# Minibinder design against a Streptosporangium alpha/beta fold hydrolase

The target is an alpha/beta fold hydrolase from Streptosporangium.

Target sequence: MRRRESSGWDGREVTAVAGIPMYAAVLGPASAPEVVCVHGLGCSHRYFLPLARHLAPASRVVAVDLPGFGRTPGPCEPLDIRGLSLALAGWLRATGRGGAPPCCPAASWPRSRGPRTR

Starting minibinder: SSRIRYQAADNDLVISRDEELFEKLYDKLEEFSEENLEEAIERSGLSEKELRELAEEMLDIVAEELSS

A model of the two together, with the target as the first chain:
Amino acid sequence: MRRRESSGWDGREVTAVAGIPMYAAVLGPASAPEVVCVHGLGCSHRYFLPLARHLAPASRVVAVDLPGFGRTPGPCEPLDIRGLSLALAGWLRATGRGGAPPCCPAASWPRSRGPRTR
Amino acid sequence: SSRIRYQAADNDLVISRDEELFEKLYDKLEEFSEENLEEAIERSGLSEKELRELAEEMLDIVAEELSS
Repeated sequence: MRRRESSGWDGREVTAVAGIPMYAAVLGPASAPEVVCVHGLGCSHRYFLPLARHLAPASRVVAVDLPGFGRTPGPCEPLDIRGLSLALAGWLRATGRGGAPPCCPAASWPRSRGPRTR
Repeated sequence: SSRIRYQAADNDLVISRDEELFEKLYDKLEEFSEENLEEAIERSGLSEKELRELAEEMLDIVAEELSS
């Protein structure tokens, strides 16, 4: 029986993206549908552990650290939002998660109320 | 169709290829993000509006890069 790590996660993935060893923590069954969680500024993958524990019976949670956060080292000068975004896109491609939906880059934040008229 | 679904939730991004999982967990993901927003504001030094705008910008850039 595989023992869960002391961090509360099942394991980790480290993937080189443009010379940066990008760290991701993993929780949940390998056979379960996958969800990737990306922390916002000021945080790290650890932020998602409570959510991951809630999701993991039905999903495999992969929580990645952006360059300069958590366990992913950053360059000497911190990346701006574009640099972080390009690193994330590179990580998604390098790990085989890179297919974008043709109709969905405008994934909307749910703030709409009431019926829509279109 | 193994499409990647994206959601910007305040400060965070969530990405999945599984539409059923995404829809079932949607409200929970939003609730989680709202519960942690105050900590994100404190740690980043940015307002809720700024954090949301940056997450949306990241989503847009990532989607564009993966489409090319």

All structures and outcomes here are computed predictions, and no binding has been measured experimentally.

## 1. L13V and R17S

The mutant carrying L13V and R17S scores level with the starting design, which remains the baseline. Binder Val13 keeps the leucine's backbone hydrogen bonding and packing with target Val38, so this strand pairing seems to accept a smaller aliphatic side chain. Binder Ser17 gives up the arginine's contacts with target Gly96 and Arg97. The pose shifts, and binder Asp60 gains a salt bridge to target Arg116.

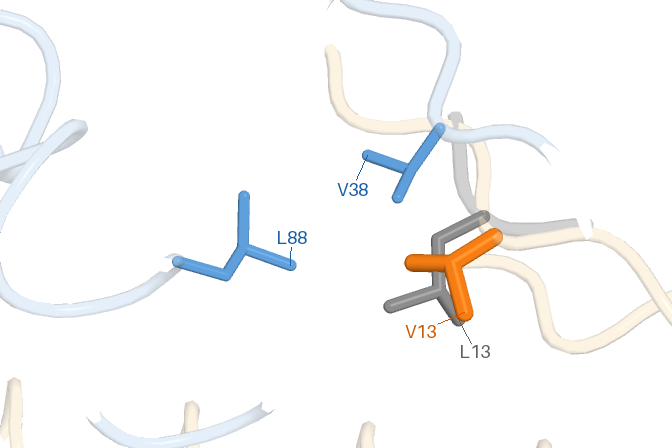
L13V beside target Val38 and Leu88, with the old side chain gray, the new one orange and target residues blue. The close-ups each come from a single predicted structure, whose polar contacts are dashed; the description keeps to bonds found in a majority of the models.

## 2. S44L and L66D

Together, S44L and L66D are predicted to destabilize the complex severely and are discarded. In the baseline, binder Ser44 touches target Leu41, and binder Leu66 lies against target Leu92, Arg93 and Gly98. The mutant has no reliable pose. A carboxylate beside Leu92 is a plausible cause, as is extra bulk at position 44.

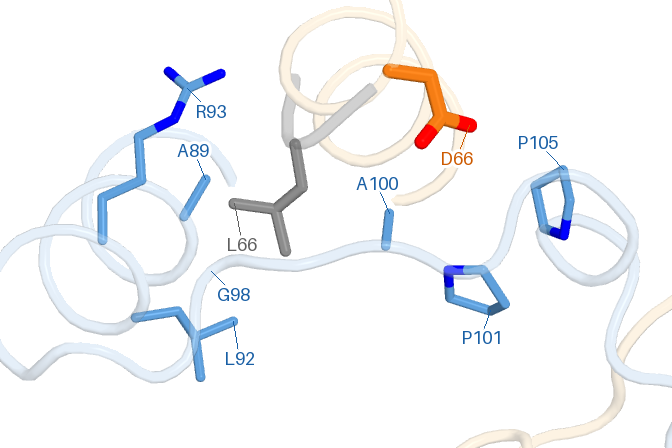
L66D laid onto the baseline pose, near target Ala89, Leu92, Arg93 and Gly98.

## 3. R43D and L66F

With R43D and L66F, the design scores below the baseline and is not kept. Binder Asp43 still touches target Gly42 and adds a hydrogen bond to target Tyr47. Binder Phe66 retains the leucine's partners and also reaches target Ala89 and Gly99. The contacts do not explain the decline, and a broader interface is evidently no guarantee of a better prediction.

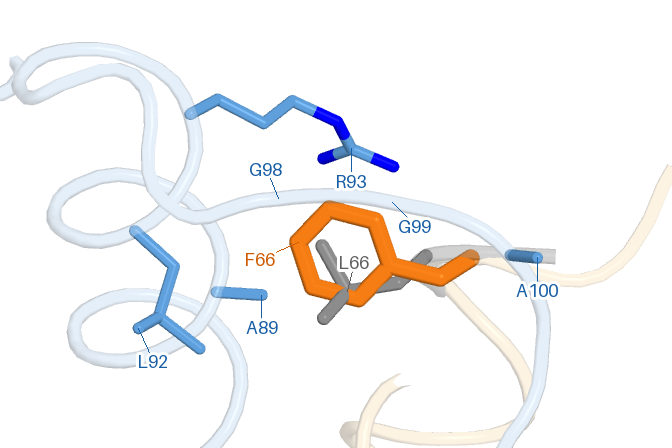
L66F among target Ala89, Leu92, Arg93, Gly98 and Gly99.

## 4. L59A and L66R

The pair L59A and L66R is computed to be highly unfavorable and is dropped. No dependable pose emerges. Binder Leu59 has no stable target contact in the baseline, though trimming it could weaken the binder's own fold. Arginine at binder position 66 brings positive charge to a site formed partly by target Leu92 and Arg93. Both charged replacements of Leu66 accompany a large loss, suggesting a preference for nonpolar side chains, though neither is tested alone.

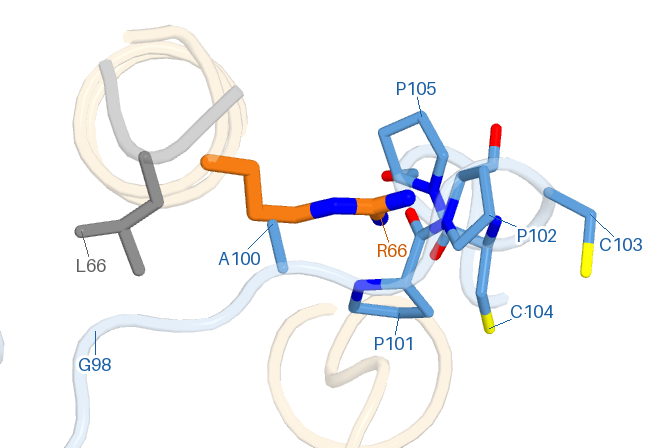
L66R laid onto the baseline pose, near target Gly98, Ala100, Pro101 and Pro102.

## 5. I15L and E30L

I15L with E30L is predicted to be tolerated, without displacing the baseline. Binder Leu15 preserves the backbone hydrogen bonding to target Val36, while its packing moves from target Leu92 to Val36. Exchanging one aliphatic shape for another appears to suit these greasy neighbors. Binder position 30, previously without a steady partner, only grazes target Ser112.

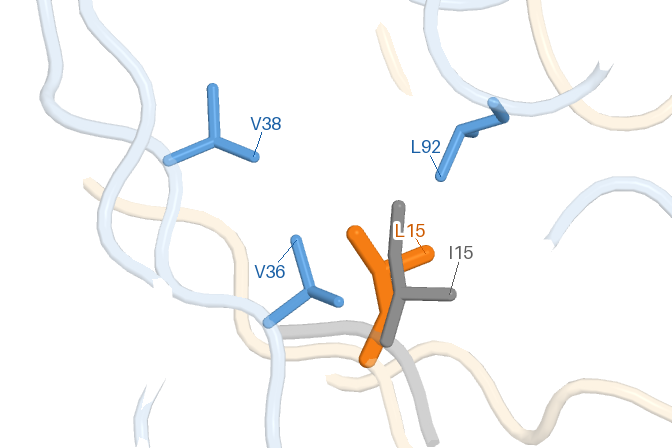
I15L with target Val36, Val38 and Leu92.

## 6. D10E and I15L

Combining D10E and I15L makes no appreciable difference to the score, so the baseline stands. Neither acid at binder position 10 engages the target consistently. Binder Leu15 again pairs with the backbone of target Val36, this time packing against both Val36 and Leu92, which supports leucine as a substitute for isoleucine here.

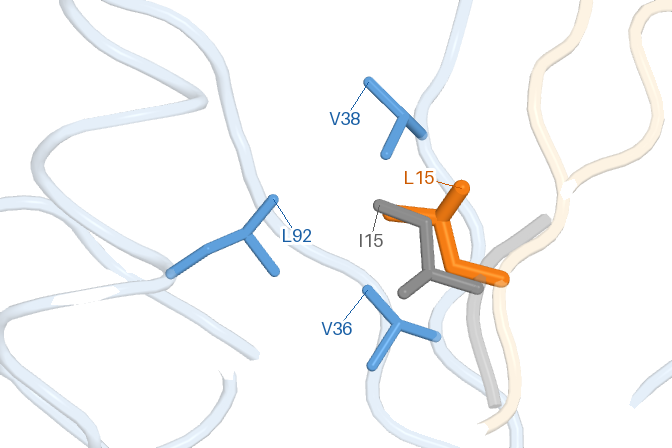
I15L next to target Val36, Val38 and Leu92.

## 7. I15N and A40I

The I15N and A40I mutant is far inferior by the score and is rejected. Its placement on the target is uncertain. Asparagine puts a polar amide where binder Ile15 meets target Leu92, a likely penalty given that leucine is accepted. However, binder Ala40 only brushes target Leu41, and a bulkier isoleucine could also be disruptive.

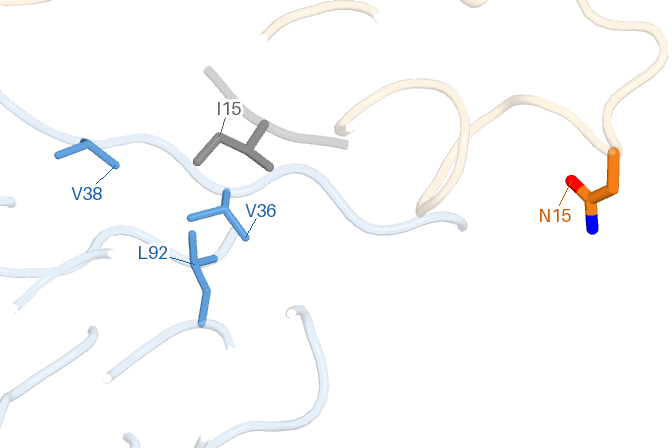
I15N laid onto the baseline pose, with target Val36, Val38 and Leu92.

## 8. E30Q and R43G

E30Q and R43G are computed to be roughly neutral and are not carried forward. Binder Gln30 makes only a glancing contact with target Pro115. Removing the side chain of binder Arg43 reduces its packing on target Gly42 to a light touch, and binder Asp12 loses its hydrogen bond to target Gly40. The arginine therefore seems dispensable.

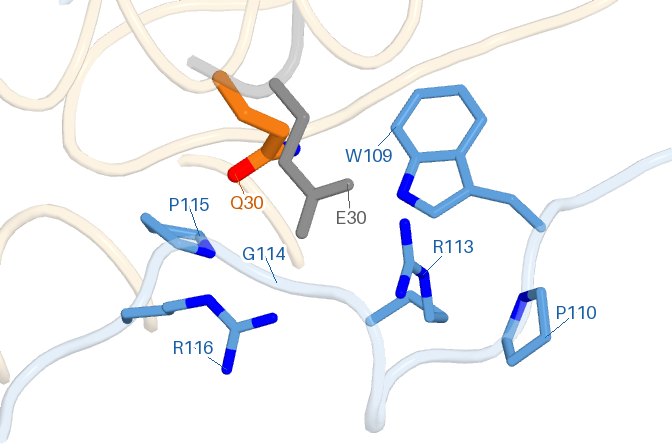
E30Q near target Trp109, Arg113, Pro115 and Arg116.

## 9. D10Y and L54N

With D10Y and L54N, the mutant scores above the baseline and replaces it. Binder Tyr10 skims target Trp109 and Arg116, where the aspartate had no steady partner, and binder Asn54 packs against target Ile81 as the leucine did. Elsewhere, binder Glu30 and Glu56 pick up target Ser112 and Trp109, while binder Leu13 and Met58 lose some packing. These mixed changes do not clearly account for the gain or assign it to either substitution.

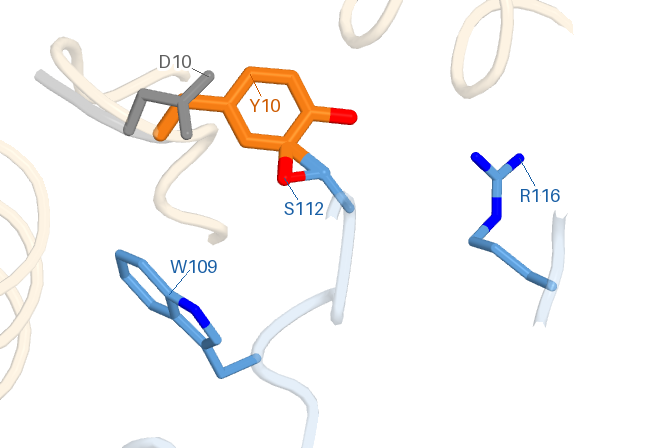
D10Y with target Trp109, Ser112 and Arg116.

## 10. N11G and E48R

Adding N11G and E48R leaves the score about where it was, and the new baseline holds. Binder Asn11 only grazes target Gly40 and Tyr47 in this baseline, whereas Gly11 forms a backbone hydrogen bond with Gly40, which needs no side chain. The charge reversal at binder position 48 creates no lasting contact. The pose moves, and the recently gained contacts of binder Glu30 and Glu56 disappear at no evident net cost.

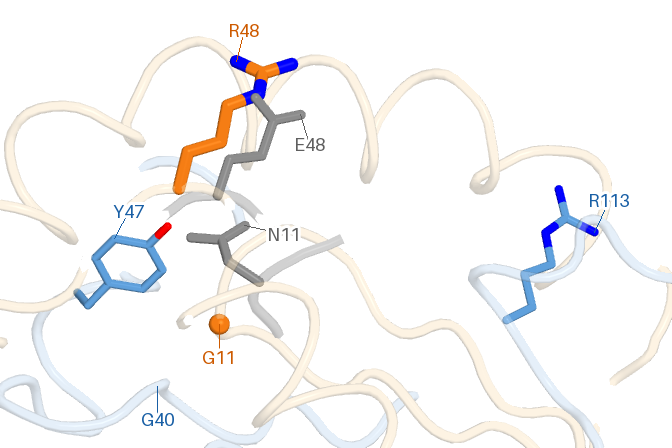
N11G and E48R, with target Gly40, Tyr47 and Arg113.

## 11. A8S and Y26L

A8S and Y26L are predicted to be tolerated but bring no gain, so neither is kept. Binder Ser8 loses the alanine's packing on target Trp109, and binder Leu26 loses the tyrosine's faint contacts with target Pro110, Arg111 and Ser112. This end of the target appears to contribute little through these positions.

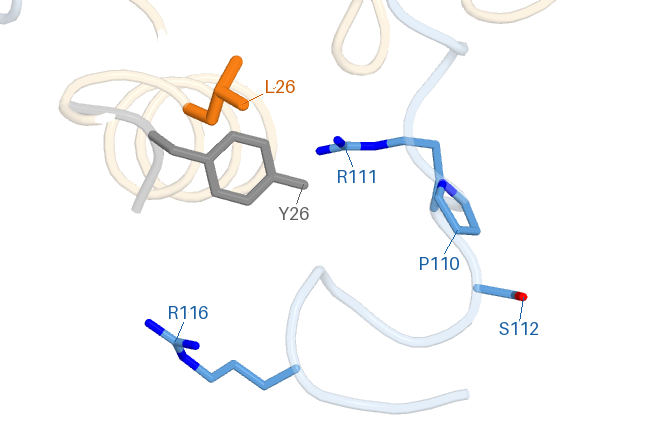
Y26L near target Pro110, Arg111, Ser112 and Arg116.

## 12. E34P and L37Y

The substitutions E34P and L37Y are predicted to be damaging and are set aside. Binder Glu34 has only marginal contact with the target, and Pro34 has no steady partner, nor does either residue at binder position 37. Both sit in the binder's first helix, where proline removes a backbone hydrogen bond donor. Distortion of that helix could explain why binder Leu29 stops packing against target Leu51, although the tyrosine may contribute.

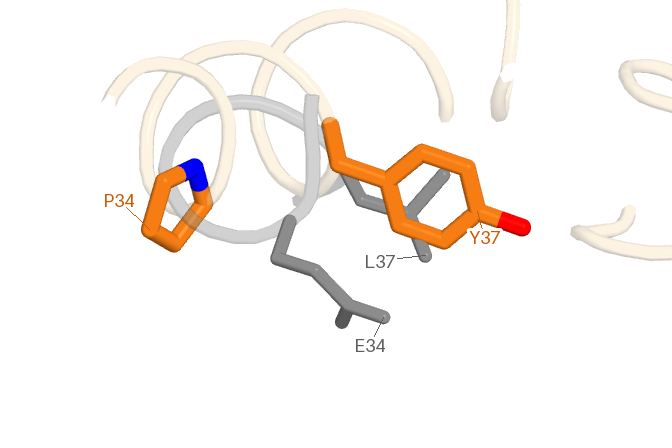
E34P and L37Y, with the old binder laid onto the new pose and no target residue close enough to draw.

## 13. L29F and E42R

L29F with E42R is predicted to stabilize the complex, and this mutant becomes the baseline. Binder Phe29 keeps the leucine's contact with target Leu51 and extends to target Cys37. The larger ring plausibly fills a nonpolar space between the target's helix and strand. Binder position 42 has no steady contact before or after, so the ring is the more obvious explanation, but it is not isolated. The pose also shifts, and binder Leu13 regains its packing on target Val38.

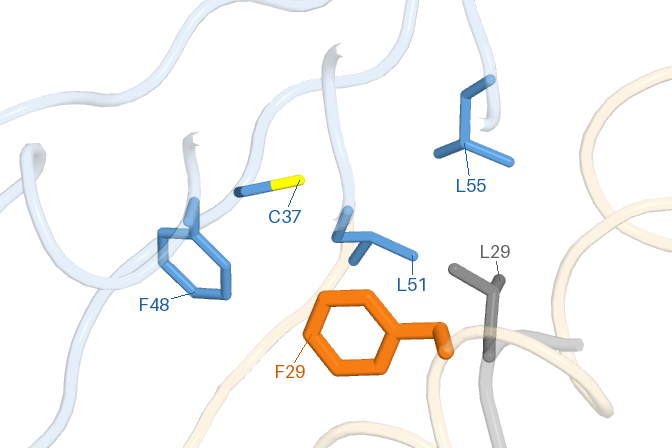
L29F among target Cys37, Phe48, Leu51 and Leu55.

## 14. D12W and S44Q

Introducing D12W and S44Q drops the score far below the baseline, which is retained. Binder Asp12 hydrogen bonds to target Tyr47 and the Gly40 backbone while packing against Tyr47 and Phe48. Trp12 keeps only the packing. Binder Gln44 adds a hydrogen bond to the backbone of target Leu41, but the pose shifts and binder Phe29 loses target Cys37. Lost polar contacts and added bulk are both likely costs.

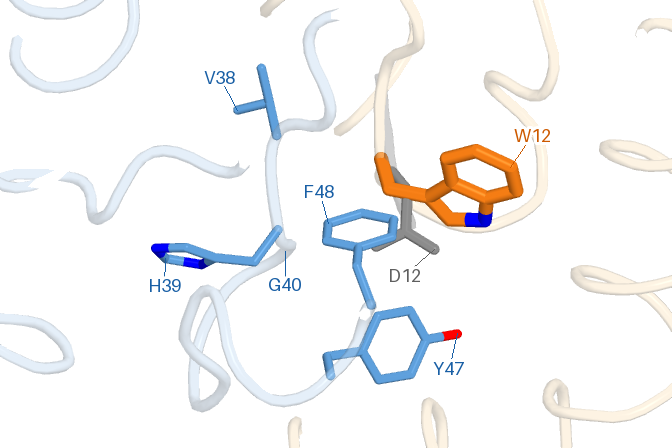
D12W with target Val38, Gly40, Tyr47 and Phe48.

## 15. D12F and R52Q

D12F with R52Q is computed to be unfavorable and is not adopted. Like tryptophan, binder Phe12 packs against target Tyr47 and Phe48 without the aspartate's hydrogen bonds. Again the pose moves and binder Phe29 parts from target Cys37. Binder position 52 has no steady contact in either form, which strengthens the inference that position 12 prefers a small polar residue to an aromatic one.

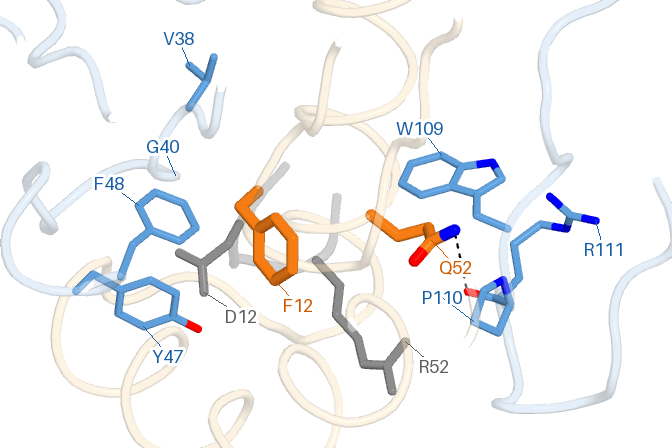
D12F and R52Q, with target Gly40, Tyr47, Phe48 and Trp109.

## 16. I4L and Y6K

The mutant with I4L and Y6K is superior by the score and takes over as the baseline. Binder Leu4 rests on target Gly98 and Gly99, whereas the isoleucine touched Gly98 and Trp109. Binder Lys6 gives up the tyrosine's slight contacts around target Trp109, and binder Asp60 loses a salt bridge to target Arg111. Leucine may fit the glycine loop better, but the contacts offer no clear reason for the improvement.

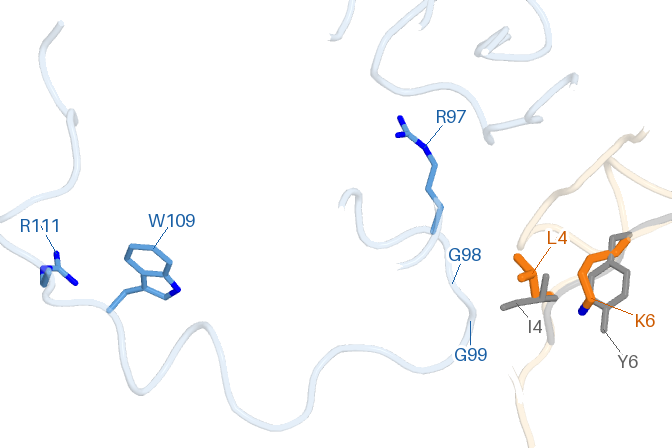
I4L and Y6K, with target Gly98, Gly99, Trp109 and Arg111.

## 17. L13V and S33A

L13V paired with S33A is inferior by the score, leaving the baseline in place. Binder Val13 maintains its contacts with target Val38, and binder Ala33 brushes target Tyr47 as the serine did. Elsewhere, binder Leu4, Asp12 and Phe29 lose contacts with target Gly99, Gly40 and Cys37, respectively. L13V was tolerated in an earlier background, which casts suspicion on S33A without establishing it as the cause.

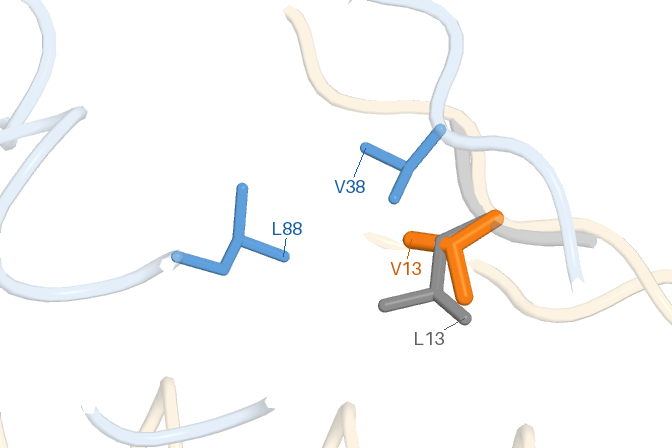
L13V beside target Val38 and Leu88.

## 18. N11G and V14I

N11G and V14I together are computed to have little effect and are not retained. In this baseline, binder Asn11 hydrogen bonds to the backbone of target Gly40 and Leu41, while Gly11 only grazes target His39 and Gly40. Binder Ile14 packs more fully against target Val35 than the valine did, possibly offsetting that loss.

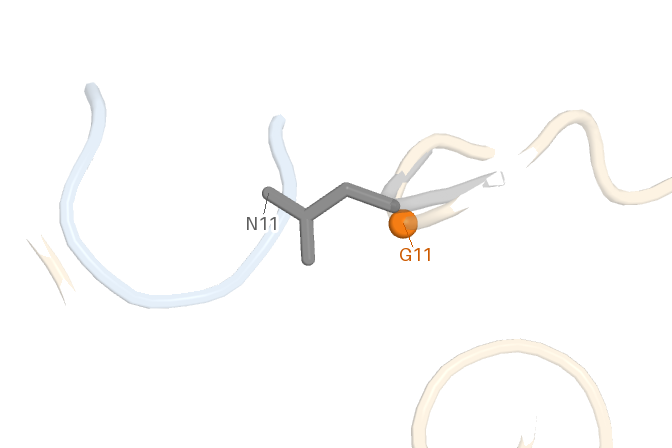
N11G, with the old binder laid onto the new pose and no target residue close enough to draw.

## 19. R5H and L13V

With R5H and L13V, the score is essentially unchanged, and so is the baseline. Binder position 5 has no steady target contact with either side chain. Binder Val13 once more preserves the backbone pairing and packing with target Val38, suggesting that valine is acceptable here but offers no advantage.

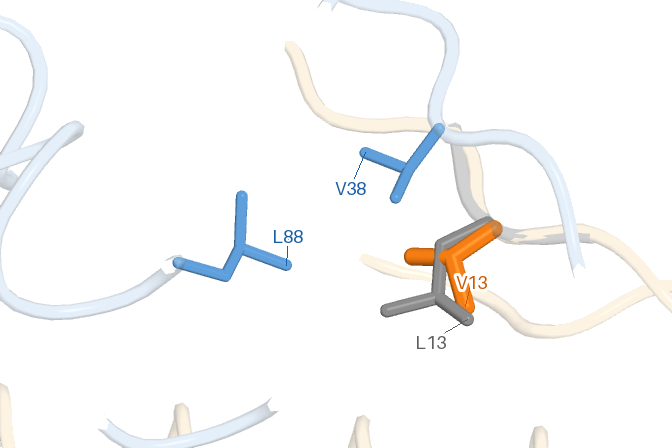
L13V with target Val38 and Leu88.

## The resulting design

The best design is mutant 16, which carries I4L, Y6K, D10Y, L29F, E42R and L54N. It scores far above the starting design, and its interface is predicted with confidence.

Final sequence: SSRLRKQAAYNDLVISRDEELFEKLYDKFEEFSEENLEEAIRRSGLSEKELRENAEEMLDIVAEELSS

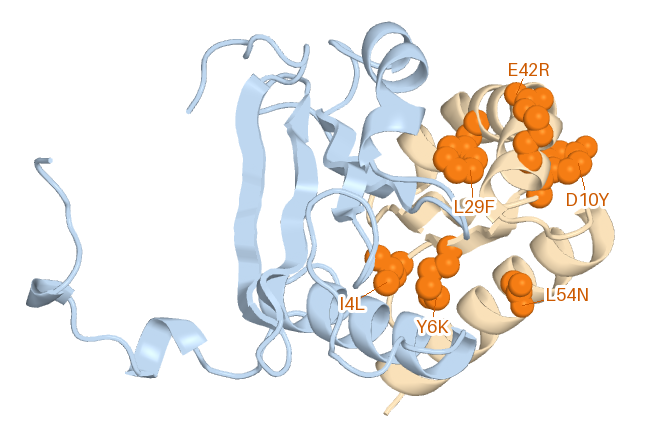
The whole final complex, with the target pale blue, the binder pale orange and side chains that differ from the start shown as orange spheres.

## What the target wants from a binder

The predictions favor a binder strand that pairs with the target's backbone at Val36 and Val38, using aliphatic residues: isoleucine or leucine at binder position 15, and leucine or possibly valine at 13. Beside them, binder Asp12 supplies a small hydrogen bonding side chain for target Gly40 and Tyr47.

Nonpolar faces on two binder helices flank this strand. On the first, Leu25, Phe29 and Phe32 cover target Val35, Cys37, Tyr47, Phe48, Leu51 and Leu55, with phenylalanine apparently preferred to leucine at 29. On the second, Met58, Ile61, Val62 and Leu66 follow the target helix from Arg82 to Arg93, although only position 66 of these is varied. Binder Leu4 rests on target Gly98 and Gly99. Contacts with the target stretch from Trp109 to Arg116 come and go and look like a poor foundation.

The predictions disfavor mutants with charge at binder position 66, asparagine at 15, aromatics at 12, larger residues at 44 or proline within the first helix. Since every substitution is tested with a partner, each of these preferences remains an inference.